# Minibinder mutants against a putative tRNA methyltransferase

The target was a putative tRNA (cytidine(34)-2'-O)-methyltransferase from a Cloacimonadota bacterium.

Target sequence: MEKIQIALIEPEIPGNTGSIARTCVATDTFLTIVGPIPFDISDKQVRRAGLDYWPHLRHEYLNSFEEFLKKYQNRRLILTSARLGENYSDFKFQKGDILLMGKETMGIEKGFLHSGKHPVVHLPMWGETRSLNLANASTVFLYEAYRQLGFGV

Starting binder: MELSPEERAELERQRAEDERDAKQLVRILFHRAKGMGPEEAERFLRELYAGFALNSDRLGEAYERYYREERARQERERQ

Modelled complex:
């Protein structure tokens, strides 16, 4: 069982997904990409973009959020939000957790965030800035989870 | 080679975004490092720096700059 997994729900910007994938390779994290997505991640297109790390990426693509929820119905999902839930540093990650990152423009759907079915975490923010780039936020969450659980397999 | 006005504007926008993120990241991570021993805190912050720099040279450079500024600020407070 993975110490932690990360899932990107309908990511919109290819550069962010590429950066998150690079971080996943560096930390040996399994990456789930949940469609639909507006860009091409085929092997040919990845090679054309020069993403040399992609062959080392352990990942899957699922066609919809419904398919994702069905596949992972018995796992704990950790929802991320700009403002809701617990401060990430107070949250206790567990082996097998799946970290969910929402789409760049809207985050995770609000009905799902408010459902009460899954823990919600956020990063503390100061001043007028209220969000971080998706890849940067993902790195902060992943490294905190690994700090708690131990780096490596 | 000379950048077009559009290319220059995009580069400046990317730099501005990286600056804002780097500043917030340093704040978040130094706040997270509170209560850690000095060696643990330095290791934690260095590992995160490596993660950010892996994905963007501009972000890594901005992060390092704000990191050094925060370290200097904390040193002045100890005096």

None of these binders was made or assayed, so every structure and outcome here is a prediction.

## The binder's loop and second helix

The first mutant had leucine in place of Met36, a loop residue that grazed target Arg147, and proline in place of Asp57, which made no lasting contact from helix 3. The pair was predicted to make it bind better. Leu36 settled against Arg147, while Pro57 stayed clear of the target. Snugger packing or a stiffer helix start could have been responsible. This mutant became the reference, the best design so far and the parent of the next.

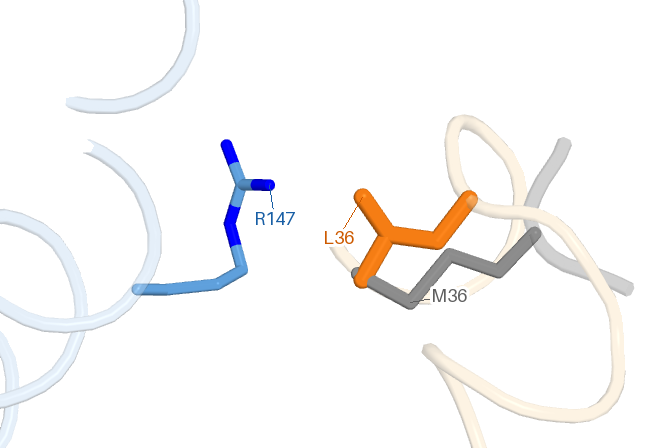
Leucine in place of Met36 beside target Arg147, with the old side chain gray, the new one orange and target residues blue. Here and below, any dashes link polar atoms that lie close in one sampled model; a bond that most other predictions lack is treated as absent in the text.

Next came alanine in place of Gly51, which skimmed target Tyr143 from helix 2. The mutant was modelled as tighter than the reference and succeeded it. Ala51 rested on the tyrosine, so its methyl group probably filled a small gap, besides favoring the helix.

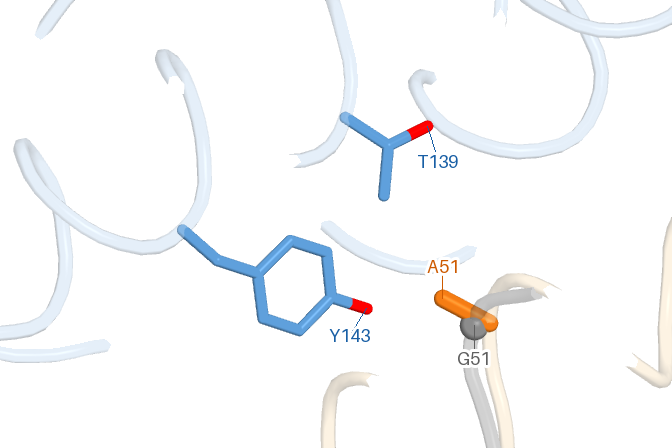
Alanine in place of Gly51, with target Thr139 and Tyr143.

## Across both contact helices

Alanine replaced Leu25, which lay against target Leu132 and Asn136; leucine replaced Ile28, nestled among target Tyr88, Leu123, Pro124 and Trp126; and threonine replaced Glu40, the salt-bridge partner of target Arg147. Together they gave a severely compromised predicted affinity. Leu28 kept its neighbors and added target Val140, but Ala25 hardly reached Leu132 and the salt bridge was gone. Either loss could have mattered.

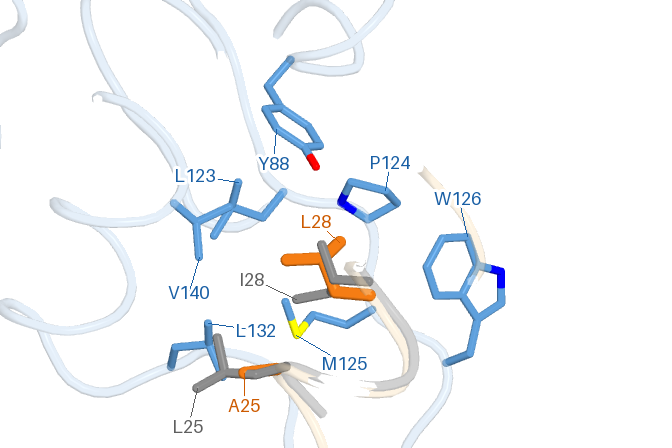
Leucine in place of Ile28 and alanine in place of Leu25, with target residues including Tyr88, Trp126 and Leu132.

The next mutant had glutamate in place of Asp21, which touched target Leu132 and hydrogen-bonded to Asn136 and the Asn133 backbone. It also had phenylalanine for Leu29, in faint contact with target Tyr88 and Val140, and isoleucine for Asn55, which hydrogen-bonded to target Ser19, Arg22 and Thr23. These made it bind better in the prediction, and it became the reference. The longer Glu21 kept the hydrogen bonds and also leaned on Asn133. Phe29 had no steady contact, and Ile55 gave up hydrogen bonding for glancing contacts, so the source of the gain was unclear.

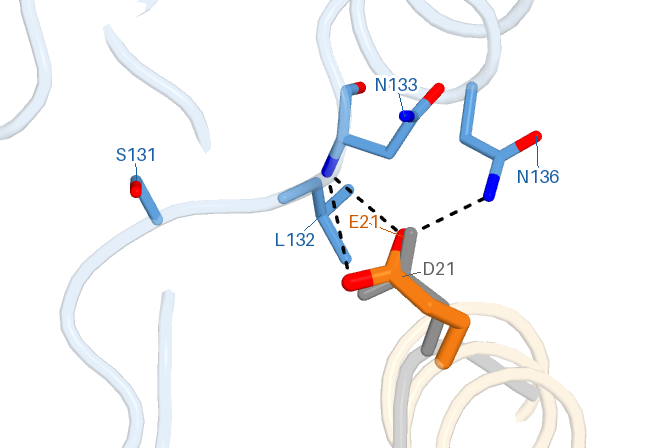
Glutamate in place of Asp21, with target Ser131, Leu132, Asn133 and Asn136.

Valine then replaced Leu25, now resting on target Asn136; lysine replaced Glu47, against target Tyr143 and Phe151; and isoleucine replaced Leu48, also on Tyr143. Binding was expected to be far looser than the reference's. Val25 shifted to target Leu132, while the other two kept their partners. Contacts explained little, though β-branched side chains and a reversed charge might have unsettled the helices.

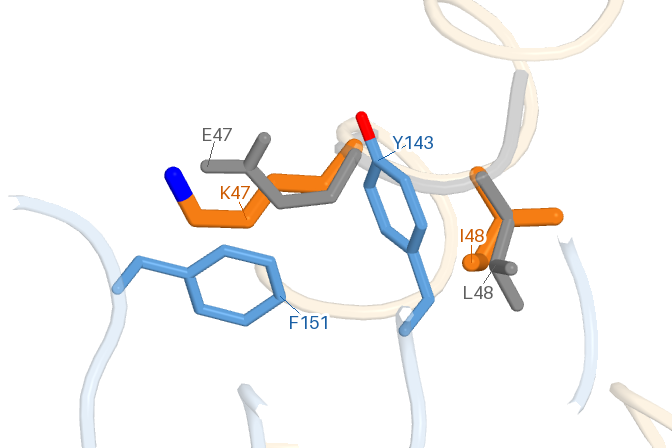
Lysine in place of Glu47 and isoleucine in place of Leu48, with target Tyr143 and Phe151.

## The first helix and its neighbors

Gln24 lay against target Met125, Thr129 and Leu132 and hydrogen-bonded to the Trp126 backbone. With glutamate in its place, computed affinity fell steeply. Glu24 only brushed the target loop, and the hydrogen bond vanished. The site probably needed the amide's donor group, which a carboxylate lacks.

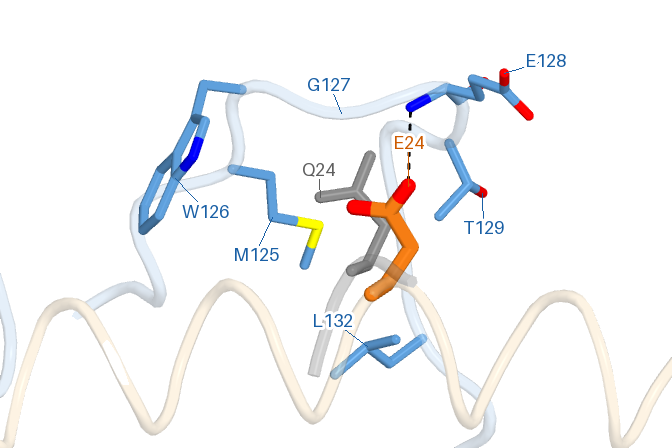
Glutamate in place of Gln24, with the target loop from Met125 to Thr129 and Leu132.

Valine went in for Arg27, which lay on target Trp126; lysine for Glu47, on target Tyr143 and Phe151; and phenylalanine for Leu59, at the fringe of target Asn136. The combination was predicted to make it bind much worse. The mutant could not be placed reliably on the target. Lys47 had now appeared in two poor mutants, though never alone, and valine may have been too short to cover the tryptophan.

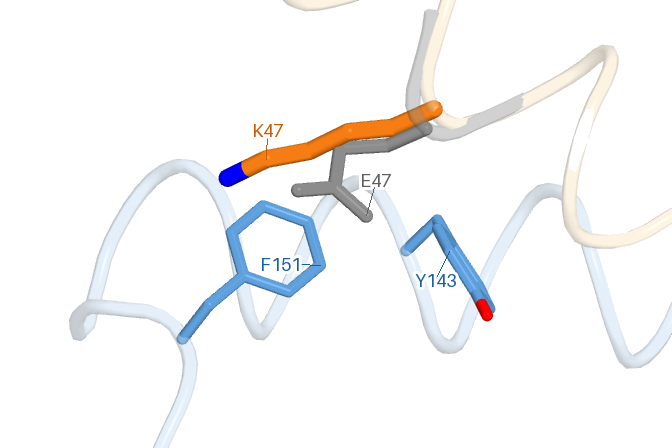
Lysine in place of Glu47, laid onto the reference pose, with target Tyr143 and Phe151.

Isoleucine alone replaced Arg32, which hydrogen-bonded to the target's Ser89 backbone and formed a salt bridge with Glu144, despite the like charge of Arg147 nearby. The mutant was modelled as far looser than the reference. Ile32 touched only target Tyr88, apparently a poor exchange for the arginine's polar interactions.

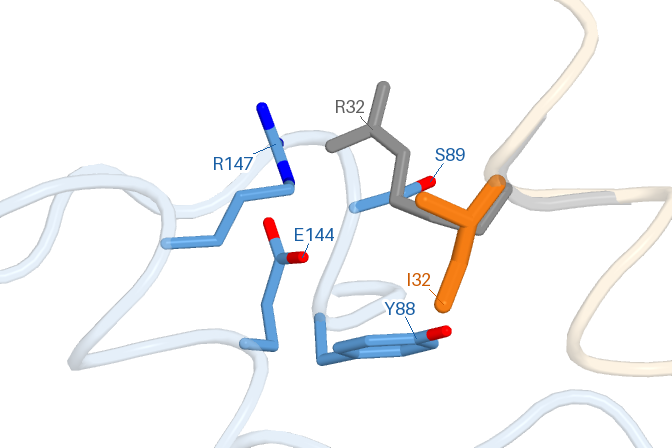
Isoleucine in place of Arg32, with target Tyr88, Ser89, Glu144 and Arg147.

## Around binder positions 51 and 55

Glutamine replaced Glu21, hydrogen-bonded to target Asn133 and Asn136; glycine replaced Ala51, on target Tyr143; and tyrosine replaced Ile55, loosely surrounded by target Ser19, Thr23, Ala135, Asn136 and Thr139. Predicted affinity was badly compromised, and no trustworthy complex emerged. Glycine undid an earlier gain, though the lost charge or the bulky ring could also have contributed.

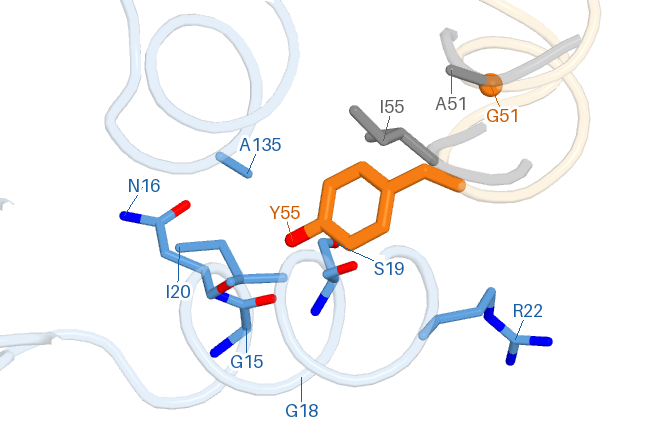
Tyrosine in place of Ile55 and glycine in place of Ala51, laid onto the reference pose, with target residues including Ser19, Arg22 and Ala135.

Another mutant had tyrosine in place of Ile28, among target Tyr88, Leu123 and Trp126, and glutamine in place of Ala51, against target Tyr143. The pair made it bind far worse in the model, leaving its position uncertain. Both side chains were larger and more polar, and either may have crowded a close fit.

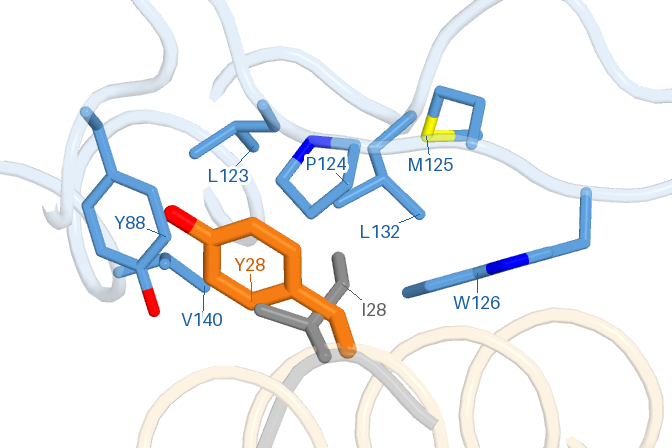
Tyrosine in place of Ile28, laid onto the reference pose, with target residues including Tyr88, Leu123 and Trp126.

Ile55, with only its light contacts, was then replaced by alanine. Binding was expected to be much looser than the reference's. Ala55 just reached target Arg22, and binder Phe52 lost touch with target Val140. The isoleucine's bulk presumably helped seat helix 2 more than its contacts suggested.

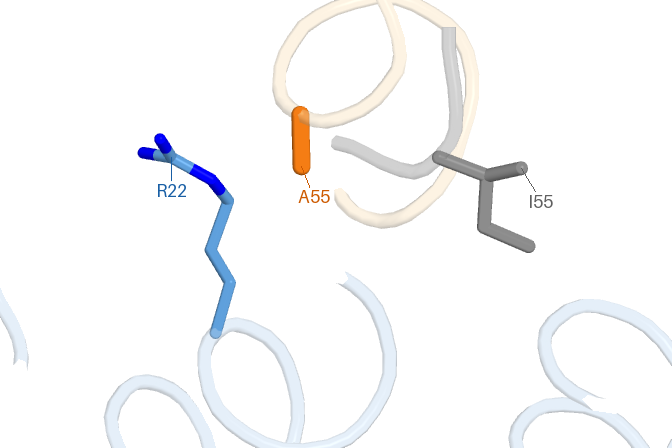
Alanine in place of Ile55, with the reference laid onto the new pose, beside target Arg22.

## The target's Tyr143 helix and nearby loops

Glutamine replaced Arg32, the partner of target Ser89 and Glu144; tyrosine replaced Phe44, which spanned target Tyr143, Glu144 and Arg147; and another tyrosine replaced Ala51, on Tyr143. Computed affinity dropped sharply, with no dependable binding geometry. Losing the arginine had been costly before, and the added bulk may have compounded it.

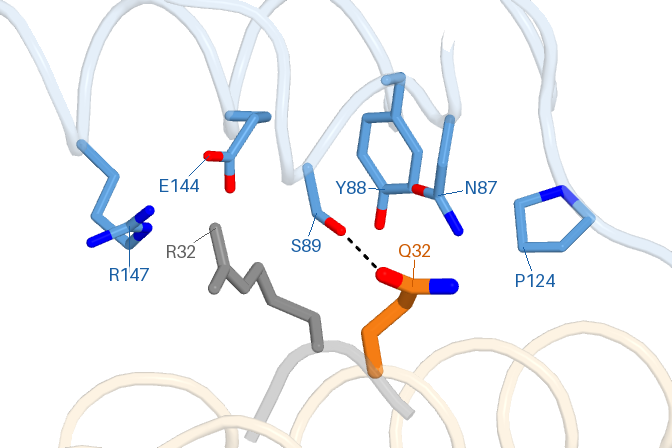
Glutamine in place of Arg32, with target residues including Ser89, Glu144 and Arg147.

Leu48 leaned on target Tyr143. Asparagine in its place was predicted to make the binder much worse, and the mutant found no convincing seat. A short polar amide was probably a poor partner for the ring and may have weakened the helix too.

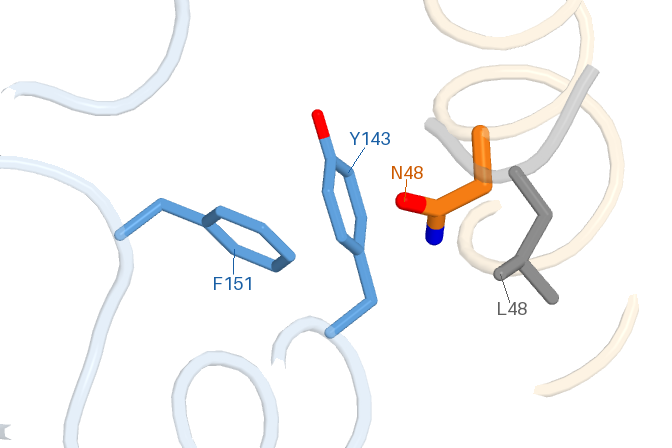
Asparagine in place of Leu48, laid onto the reference pose, with target Tyr143 and Phe151.

Glutamate replaced His31, which hydrogen-bonded to target Asn87 and touched Pro124 and Trp126, while leucine replaced Glu47, on target Tyr143 and Phe151. Modelled binding was about level with the reference, which was retained. Glu31 held only Trp126, and Leu47 kept both aromatic partners. Either both positions were tolerant or a loss offset a gain.

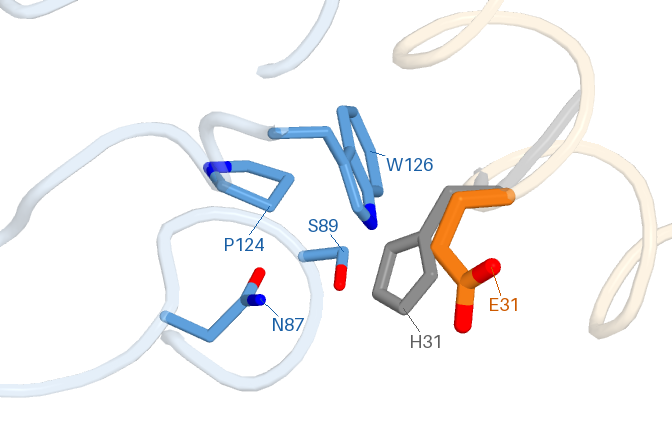
Glutamate in place of His31, with target Asn87, Ser89, Pro124 and Trp126.

Isoleucine went in for Leu36, on target Arg147; leucine for Phe44, across target Tyr143, Glu144 and Arg147; and phenylalanine for Glu47, beside target Tyr143 and Phe151. Predicted affinity suffered greatly, and the placement was unreliable. Reshaping three side chains over one patch plausibly spoiled the fit, but none could be singled out.

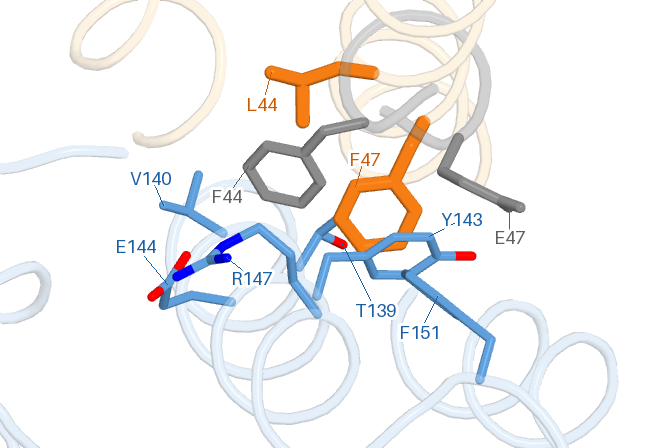
Phenylalanine in place of Glu47 and leucine in place of Phe44, laid onto the reference pose, with target residues including Tyr143, Arg147 and Phe151.

Arginine replaced Glu40, paired with target Arg147; glutamine replaced Leu48, on target Tyr143; and histidine replaced Arg68, which had no regular target contact. These were expected to make it bind far worse, and no credible complex formed. Arg40 would have faced a like charge, and position 48 again carried a polar amide.

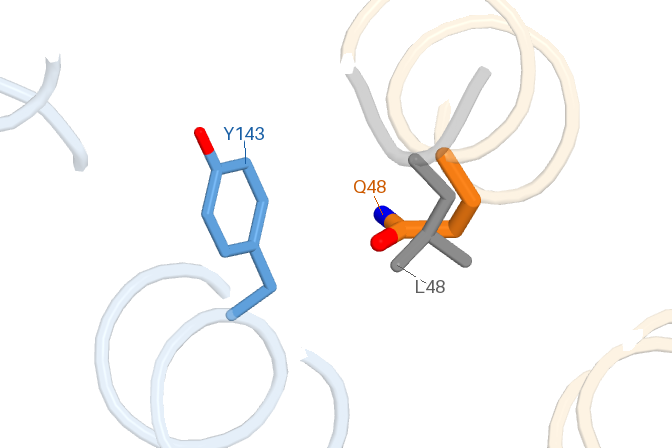
Glutamine in place of Leu48, laid onto the reference pose, with target Tyr143.

## What the target wants

The best design was the fourth mutant, carrying Glu21, Phe29, Leu36, Ala51, Ile55 and Pro57. It had a confidently modelled interface and was predicted to bind far better than the starting binder.

Final binder: MELSPEERAELERQRAEDEREAKQLVRIFFHRAKGLGPEEAERFLRELYAAFALISPRLGEAYERYYREERARQERERQ

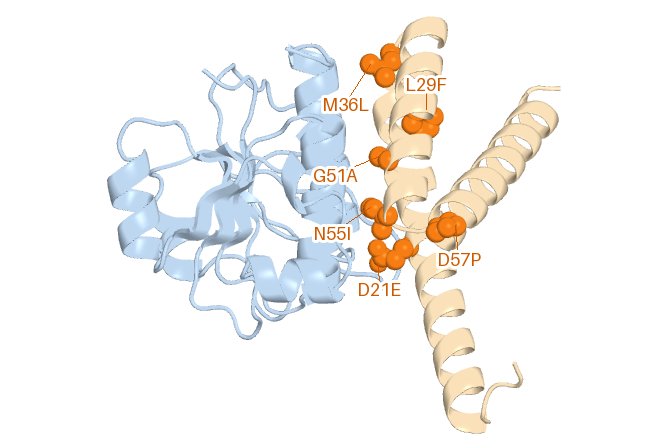
The final complex, with the target pale blue, the binder pale orange and side chains that differ from the start as orange spheres.

On helix 1, the predictions favored polar anchors: Gln24 for the target's Trp126 backbone, Arg32 for its Ser89 and Glu144, and, less certainly, Glu21 for its Asn133 and Asn136. On helix 2, they favored nonpolar side chains of the right size: Leu48 and Ala51 against target Tyr143, and isoleucine over alanine at 55. Binder Leu25, Ile28, Leu36, Glu40 and Phe44 also looked worth keeping, although they were only changed in combinations. Positions 31 and 47 accepted one joint replacement.

The clearest things to avoid, by these predictions, were a carboxylate at 24, loss of the arginine at 32, a polar amide at 48 and a very small residue at 55. Bulk at 51 and positive charge at 40 or 47 were suspect too, on weaker evidence.